Q: The target is pyridoxamine 5'-phosphate oxidase from Flavobacteriaceae, with this sequence: MLNDLFTETWKELECGAREENHPFNICSLATFETPTQIKQRFVNLRKVTKKKSLLFYTDIRSSKIEHLRANPAASVVFYNHLLHLQLFLRGKIKLHTDDELWEDHRLKVDGRSINDYNTKYPPGKKIKNPLEVKRTNDLNFAVLELVPDGIEYLKLRAEPNRLRALFEKKDEEWEKTFLIP

The starting minibinder is: QSLMEEMQRDVQRMFSEELREARRRSGKVSGAQLLELAAQAFDEYMQEFMARNGPDFFDDDMEVTLRFDDH

The predicted pose of the binder on its target:
């Protein structure tokens, strides 16, 4: 049963990265802004790697880049309201800005997606008119790779009661246990 | 108040309550535990929000900043 929950976890994450309109297309990413502040924002899940890491895209000029350089610890929360399934993943984010992984994913940023990263000024700059967004030929692209070391599985409407499980990575192996829900 | 301001306030309150309880039980709370408590607070908010409003109110630019004392 624990192995089935672990398999379901990765199957749902892979679907979230691949399938349009999957509830796991979007998750909340929590990172430290300062030692006493945590910033949480929504990000789009772009890929689940064969090594069981999660890839997200961001603007390289984003303040989260500086924050992650200072403290790479991160957690993400996925919620599927159709399955009543919540996944918490904790780990560390590796930044990719000019390596082979970055280059491979940069080549996939075409069409409409390129406009998320080619603005003249960084995201979050105050503007008076939303039509004033200027663009250049520069691509301000970065890939965030969350390498999880712990996953908490919570299924709220499982019968006869909620299912709660913890998956922890130790020495390249995943230890699995049930938790009291 | 805007929807974002309500979310920010409510998630902050939930996080602060969970952190206070965790500190009462265990004393120190690690950085990993802080991030997990933040995620838990957000999840609890999102479950209630989705129940009231449906699932379609997501915006890529939404951010929640959770503040806490370092003891």
């Amino acid at each position: 049963m624990l192995n089935d929950l672990f398999t379901e976890t990765w199957k749902e994450l892979e679907c979230g990265a691949r399938e349009e309109n999957h509830p796991f297309n979007i998750c909340s990413l929590a990172t430290f802004e300062t030692p006493t502040q945590i910033k949480q924002r929504f990000v789009n899940l772009r890929k689940v790697t064969k090594k069981k890491s999660l890839l997200f895209y961001t603007d390289i000029r984003s303040s989260k880049i500086e924050h992650l350089r200072a403290n790479p610890a991160a957690s993400v929360v996925f919620y599927n309201h159709l399955l009543h399934l919540q996944l918490f993943l904790r780990g560390k984010i590796k930044l990719h800005t000019d390596d082979e992984l970055w280059e491979d994913h940069r080549l996939k940023v075409d069409g409409r997606s390129i406009n998320d990263y080619n603005t003249k000024y960084p995201p979050g700059k105050k503007i008076k008119n939303p039509l004033e967004v200027k663009r250049t030929n520069d691509l301000n692209f970065a890939v965030l790779e969350l390498v999880p070391d712990g996953i908490e599985y919570l299924k709220l409407r499982a019968e006869p009661n909620r299912l709660r499980a913890l998956f922890e990575k130790k020495d390249e192996e995943w230890e699995k246990t049930f938790l009291i829900p | 108040q805007s929807l974002m301001e309500e979310m920010q306030r409510d998630v902050q309150r939930m996080f602060s309550e969970e952190l206070r309880e965790a500190r009462r039980r265990s004393g120190k709370v690690s950085g990993a535990q802080l991030l997990e408590l933040a995620a838990q607070a957000f999840d609890e908010y999102m479950q209630e929000f989705m129940a009231r409003n449906g699932p379609d109110f997501f915006d890529d630019d939404m951010e929640v900043t959770l503040r806490f004392d370092d003891h």

A: Every complex discussed here is a model, and every binding outcome is a prediction rather than a measurement.

Q: Binder loop residue D70 only grazes target T36. What does D70R do?

A: It scores above the starting design and becomes the incumbent. R70 packs against T36, probably thanks to its longer reach. Elsewhere, binder D60 gains a salt bridge to target K64, though some packing is lost.

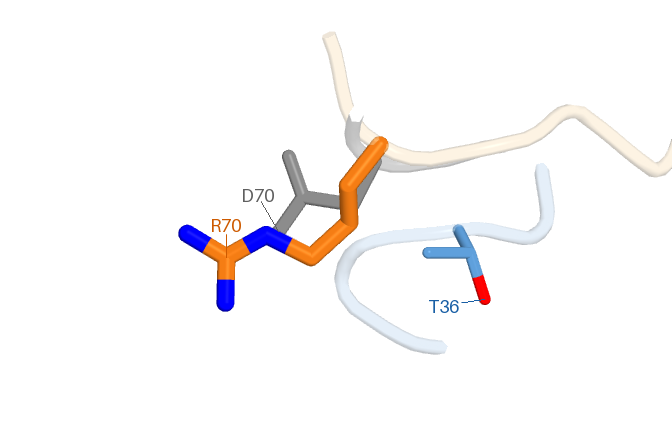
D70R beside target T36, with the old side chain gray, the new one orange and target residues blue. The close-ups each come from a single predicted structure, whose polar contacts are dashed; the description keeps to bonds found in a majority of the models.

Q: Next come F58L and D60S, in a binder loop. F58 rests on target F42, while D60 hydrogen-bonds to target T58 and pairs with K64.

A: The pair is predicted to be tolerated, with no real change, so the incumbent stays. L58 still covers target F42, while S60 finds no steady partner. The aspartate's polar contacts appear dispensable.

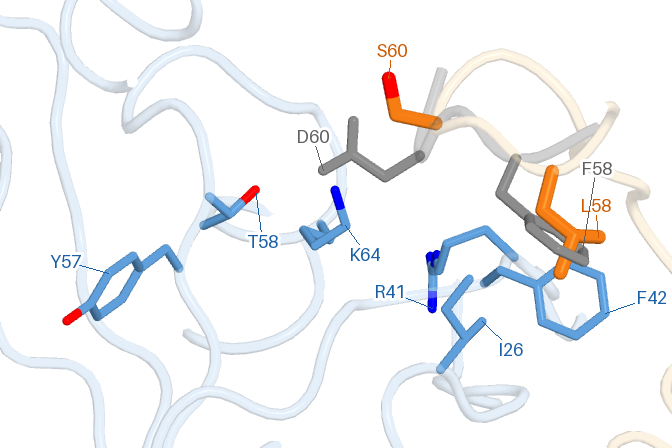
F58L and D60S near target F42, T58 and K64.

Q: In the binder's second helix, L34 lies against target F32, and A39 contacts target V77 and Q40. How do L34F and A39M fare?

A: Predicted binding is far weaker, and the binder cannot be placed reliably. Extra bulk may crowd the helix off the target's strands, but either mutation could be responsible.

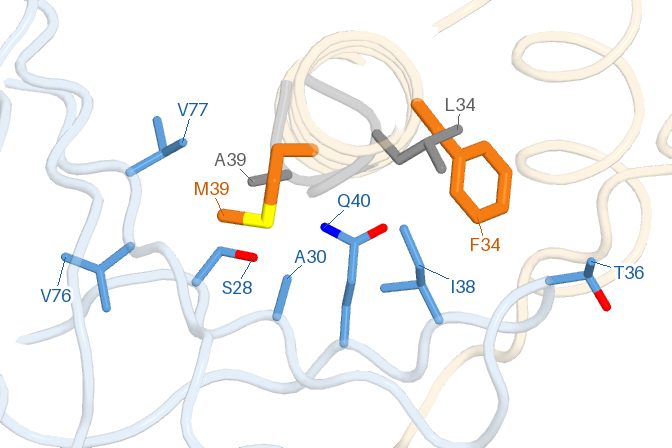
L34F and A39M with target I38, Q40 and V77.

Q: What about L34A with L66Y? Binder L34 touches target F32; strand residue L66 forms a backbone hydrogen bond with target I38 and packs on Q40.

A: This candidate scores far below the incumbent, with no trustworthy docking. Alanine may give up useful packing, or tyrosine may fit poorly where the strands meet.

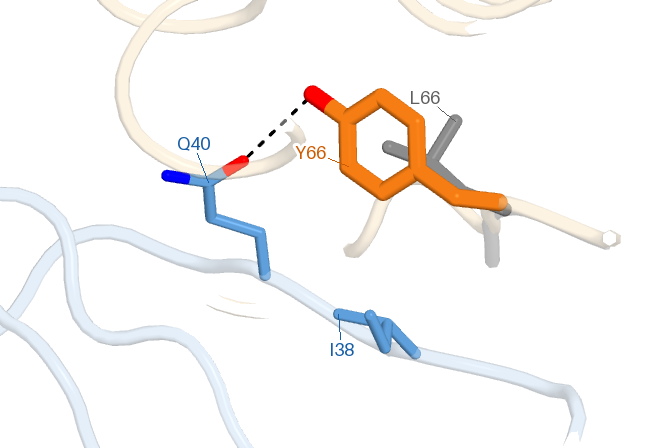
L66Y beside target I38 and Q40.

Q: And L34W with D60T, changing the binder residues that meet target F32 and the T58/K64 site?

A: The model finds it much less likely to bind and settles on no convincing complex. Since serine is tolerated at 60, suspicion falls on the tryptophan, although no candidate changes L34 alone.

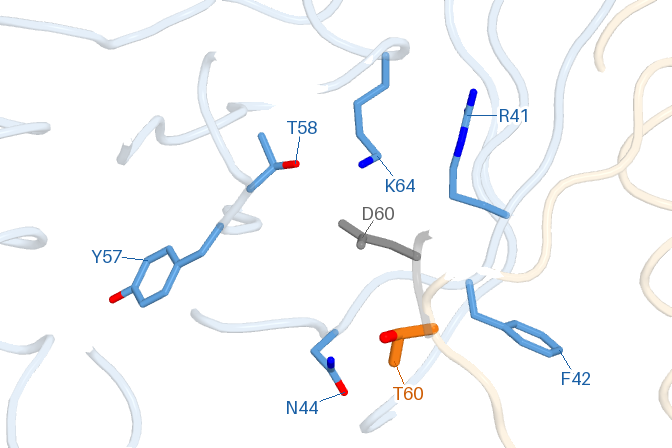
D60T near target T58 and K64.

Q: The binder's helical F42 covers target S28, Q40, R41 and F42, and its D60 still engages target T58 and K64. What follows from F42I and D60P?

A: Together they are predicted to boost binding, giving a new incumbent. I42 keeps those contacts except R41, P60 brushes target I26 and F42, and binder M7 now reaches target F42. A smaller hydrophobe may seat the helix better, or proline may stiffen the loop; their effects cannot be separated.

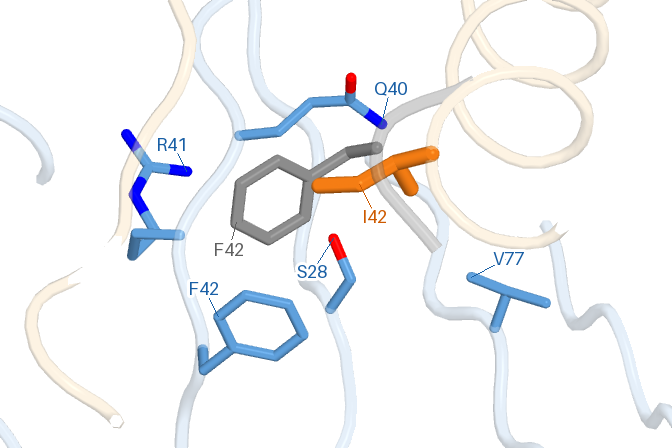
F42I against target S28, Q40, R41 and F42.

Q: Now A38V and M62L. Binder A38 nestles against target I38 and Q40, and M62 lightly touches target R41 and F42.

A: Predicted binding is weaker, so neither is kept. L62 stays peripheral, while V38 retains target I38 but loses Q40. Binder I42 and D43 also lose contacts, suggesting that the branched valine displaces the helix.

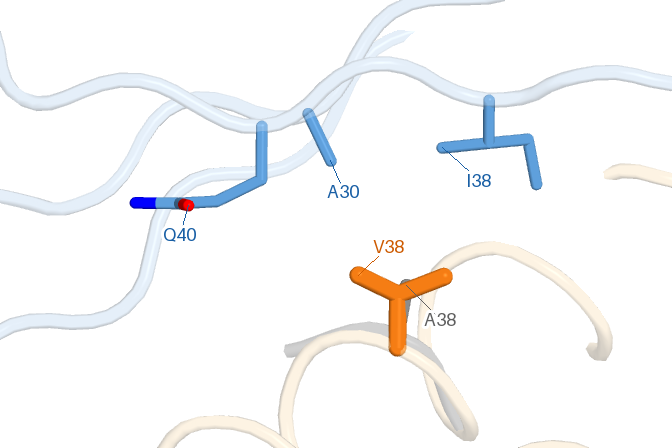
A38V among target A30, I38 and Q40.

Q: Binder V11, in the first helix, skims target Q40. Binder E63 lies along target R41 and forms a salt bridge with K39. How does V11R with E63L do?

A: It scores far lower, without a dependable binding position. Leucine removes a charge suited to that basic patch, and arginine may disturb the binder's helix packing. Either could explain it.

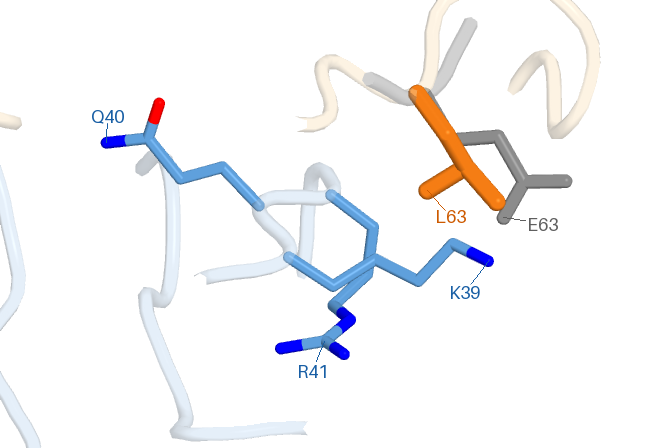
E63L beside target K39, Q40 and R41.

Q: What does L66W do alone, where the binder's backbone pairs with target I38?

A: It is predicted to be severely damaging, leaving the binder's placement uncertain. Tryptophan has the same backbone groups, so its bulk is the likely problem, consistent with the tyrosine candidate.

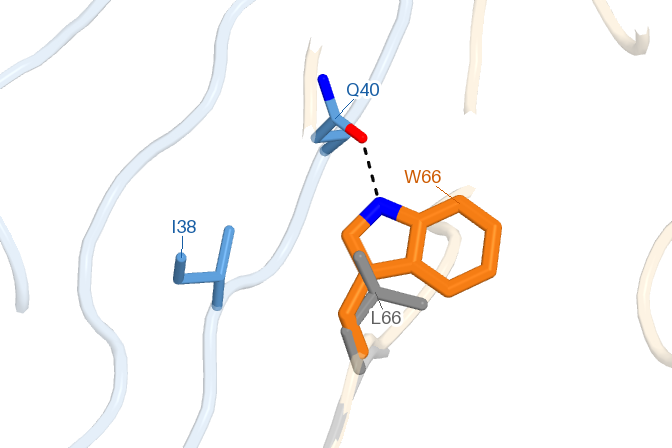
L66W next to target I38 and Q40.

Q: Consider L35E and F68Y. Binder L35 sits among target A30, T31, F32, I38, A73 and A74, while F68 lies along target P35 through I38.

A: Binding is much less likely, by the model, and no credible arrangement emerges. Burying glutamate in a largely nonpolar pocket is probably costly, though tyrosine's hydroxyl may contribute.

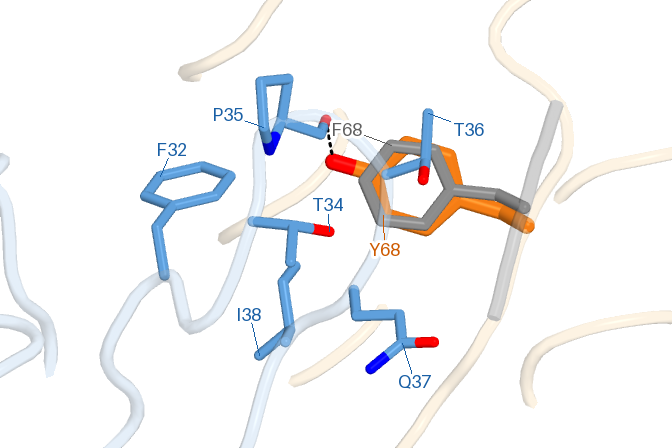
F68Y along target P35, T36, Q37 and I38.

Q: How about A38N, at the binder alanine facing target I38 and Q40?

A: This single mutation is predicted to diminish binding sharply, and the complex is no longer well defined. Taken with valine, it suggests a space with little room beyond a methyl group.

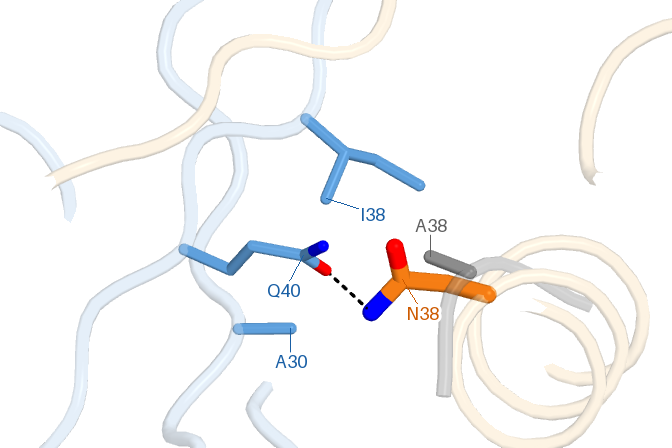
A38N with target A30, I38 and Q40.

Q: Binder E36 touches target F88 and sits near the like-charged target E152. What does E36A do?

A: It scores level with the incumbent and is not adopted. A36 still touches F88. The possible repulsion is gone, but apparently costs little in the first place.

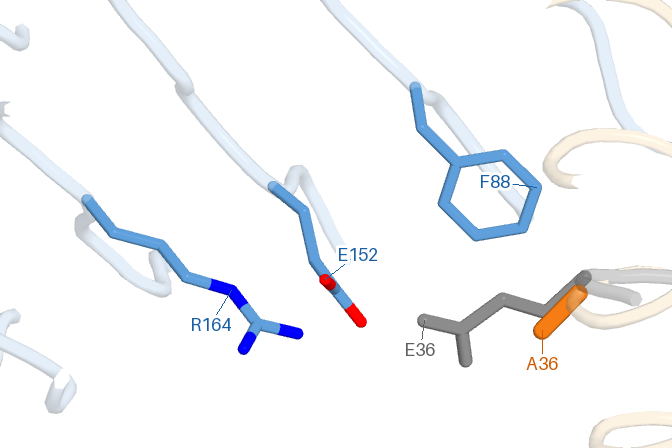
E36A near target F88 and E152.

Q: Binder M7 and M46 both lean on target F42. What happens with M7E and M46F?

A: Predicted binding is much weaker. E7 has no lasting contact, while F46 spreads over target C27, F42, V77, F78 and Y79. Binder A38, A39 and I42 each lose a contact, so the ring may shift the helix, or the new charge may be at fault. Touching more residues does not ensure a better fit.

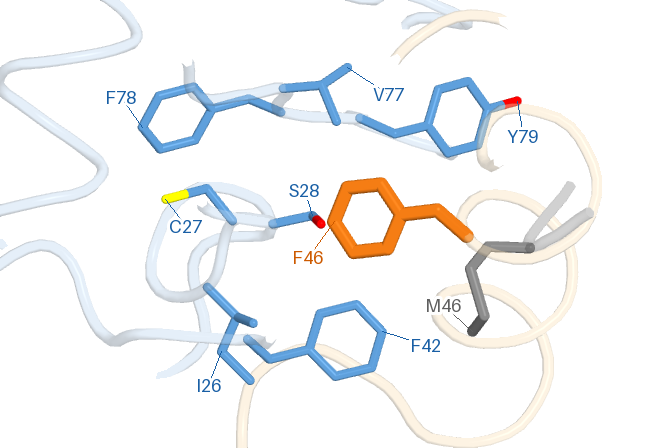
M46F among target C27, F42, V77, F78 and Y79.

Q: Take D43S and V64A. Binder D43 packs on target V77 and hydrogen-bonds to Q86; V64 pairs with target Q40 through its backbone.

A: The score is essentially unchanged, and the incumbent stands. S43 keeps the bond to Q86, and A64 keeps the strand pairing, which probably explains why smaller side chains suffice.

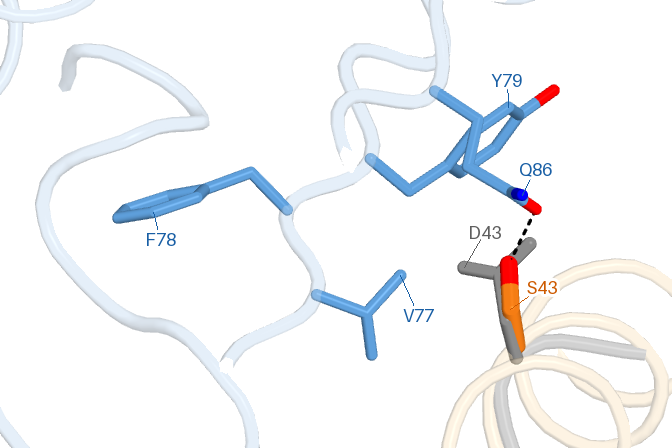
D43S near target V77 and Q86.

Q: In the second helix, binder G31 barely reaches target F32, and A39 packs on target V77 and F88. What about G31D and A39S?

A: The combination is predicted to be advantageous and becomes the incumbent. D31 packs on target F32 and hydrogen-bonds to N71, while S39 keeps its packing and bonds to target S75. Binder E36 also forms a salt bridge with target R90. Both new side chains seem to find polar partners without crowding, but neither can take sole credit.

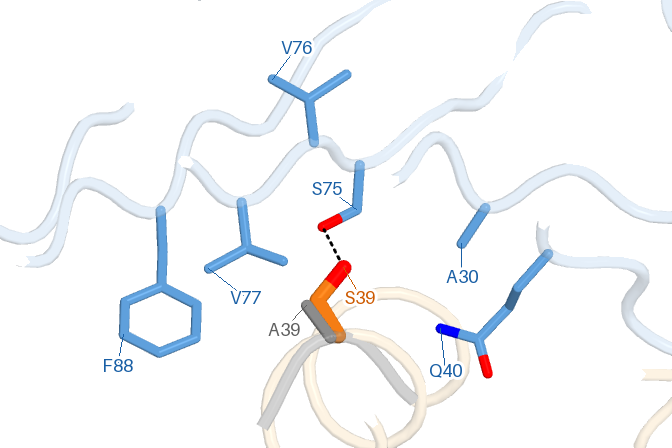
A39S with target S75, V77 and F88.

Q: And L35R with E63M? Binder L35 fills the pocket by target A30, F32 and I38, and E63 pairs with target K39.

A: The candidate scores far below the incumbent. R35 hydrogen-bonds to target S75 but loses A30, T31 and I38. M63 packs on target K39 and R41 without the salt bridge. Poorer pocket filling and lost charge pairing are both plausible causes.

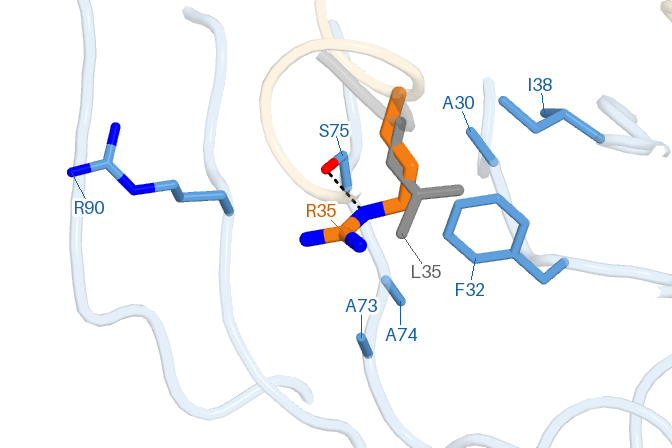
L35R among target A30, F32, I38 and S75.

Q: Which design comes out best?

A: The one carrying D70R, F42I, D60P, G31D and A39S. It scores far above the start, with a confidently modeled interface: QSLMEEMQRDVQRMFSEELREARRRSGKVSDAQLLELASQAIDEYMQEFMARNGPDFFDPDMEVTLRFDRH

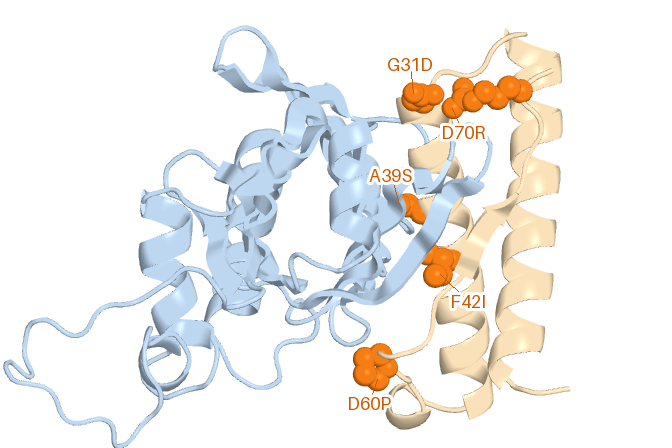
The final complex, with the target pale blue, the binder pale orange and side chains that differ from the start as orange spheres.

Q: What does this target want from a binder?

A: The predictions favor a helix fitted closely against the target's strands. On the binder, that means leucine at 35 in the pocket by target F32 and I38, probably leucine at 34, alanine at 38, and a small residue at 39, where serine can reach target S75. Hydrophobes at 7, 42, 46 and 58 cover the patch around target S28 and F42. Aspartate at 31 and aspartate or serine at 43 bond to target N71 and Q86.

Alongside, binder V64, L66 and F68 pair through their backbones with target Q40, I38 and T36. Glutamate at 63 complements target K39, and arginine is favored at 70, near target P35 and T36.

The clearest things to avoid are larger side chains at binder 38 and bulky aromatics at 66. Charge at 7 or 35, extra bulk at 39 or 46, and replacing L34 or E63 also look unfavorable, though that evidence comes only from paired mutations.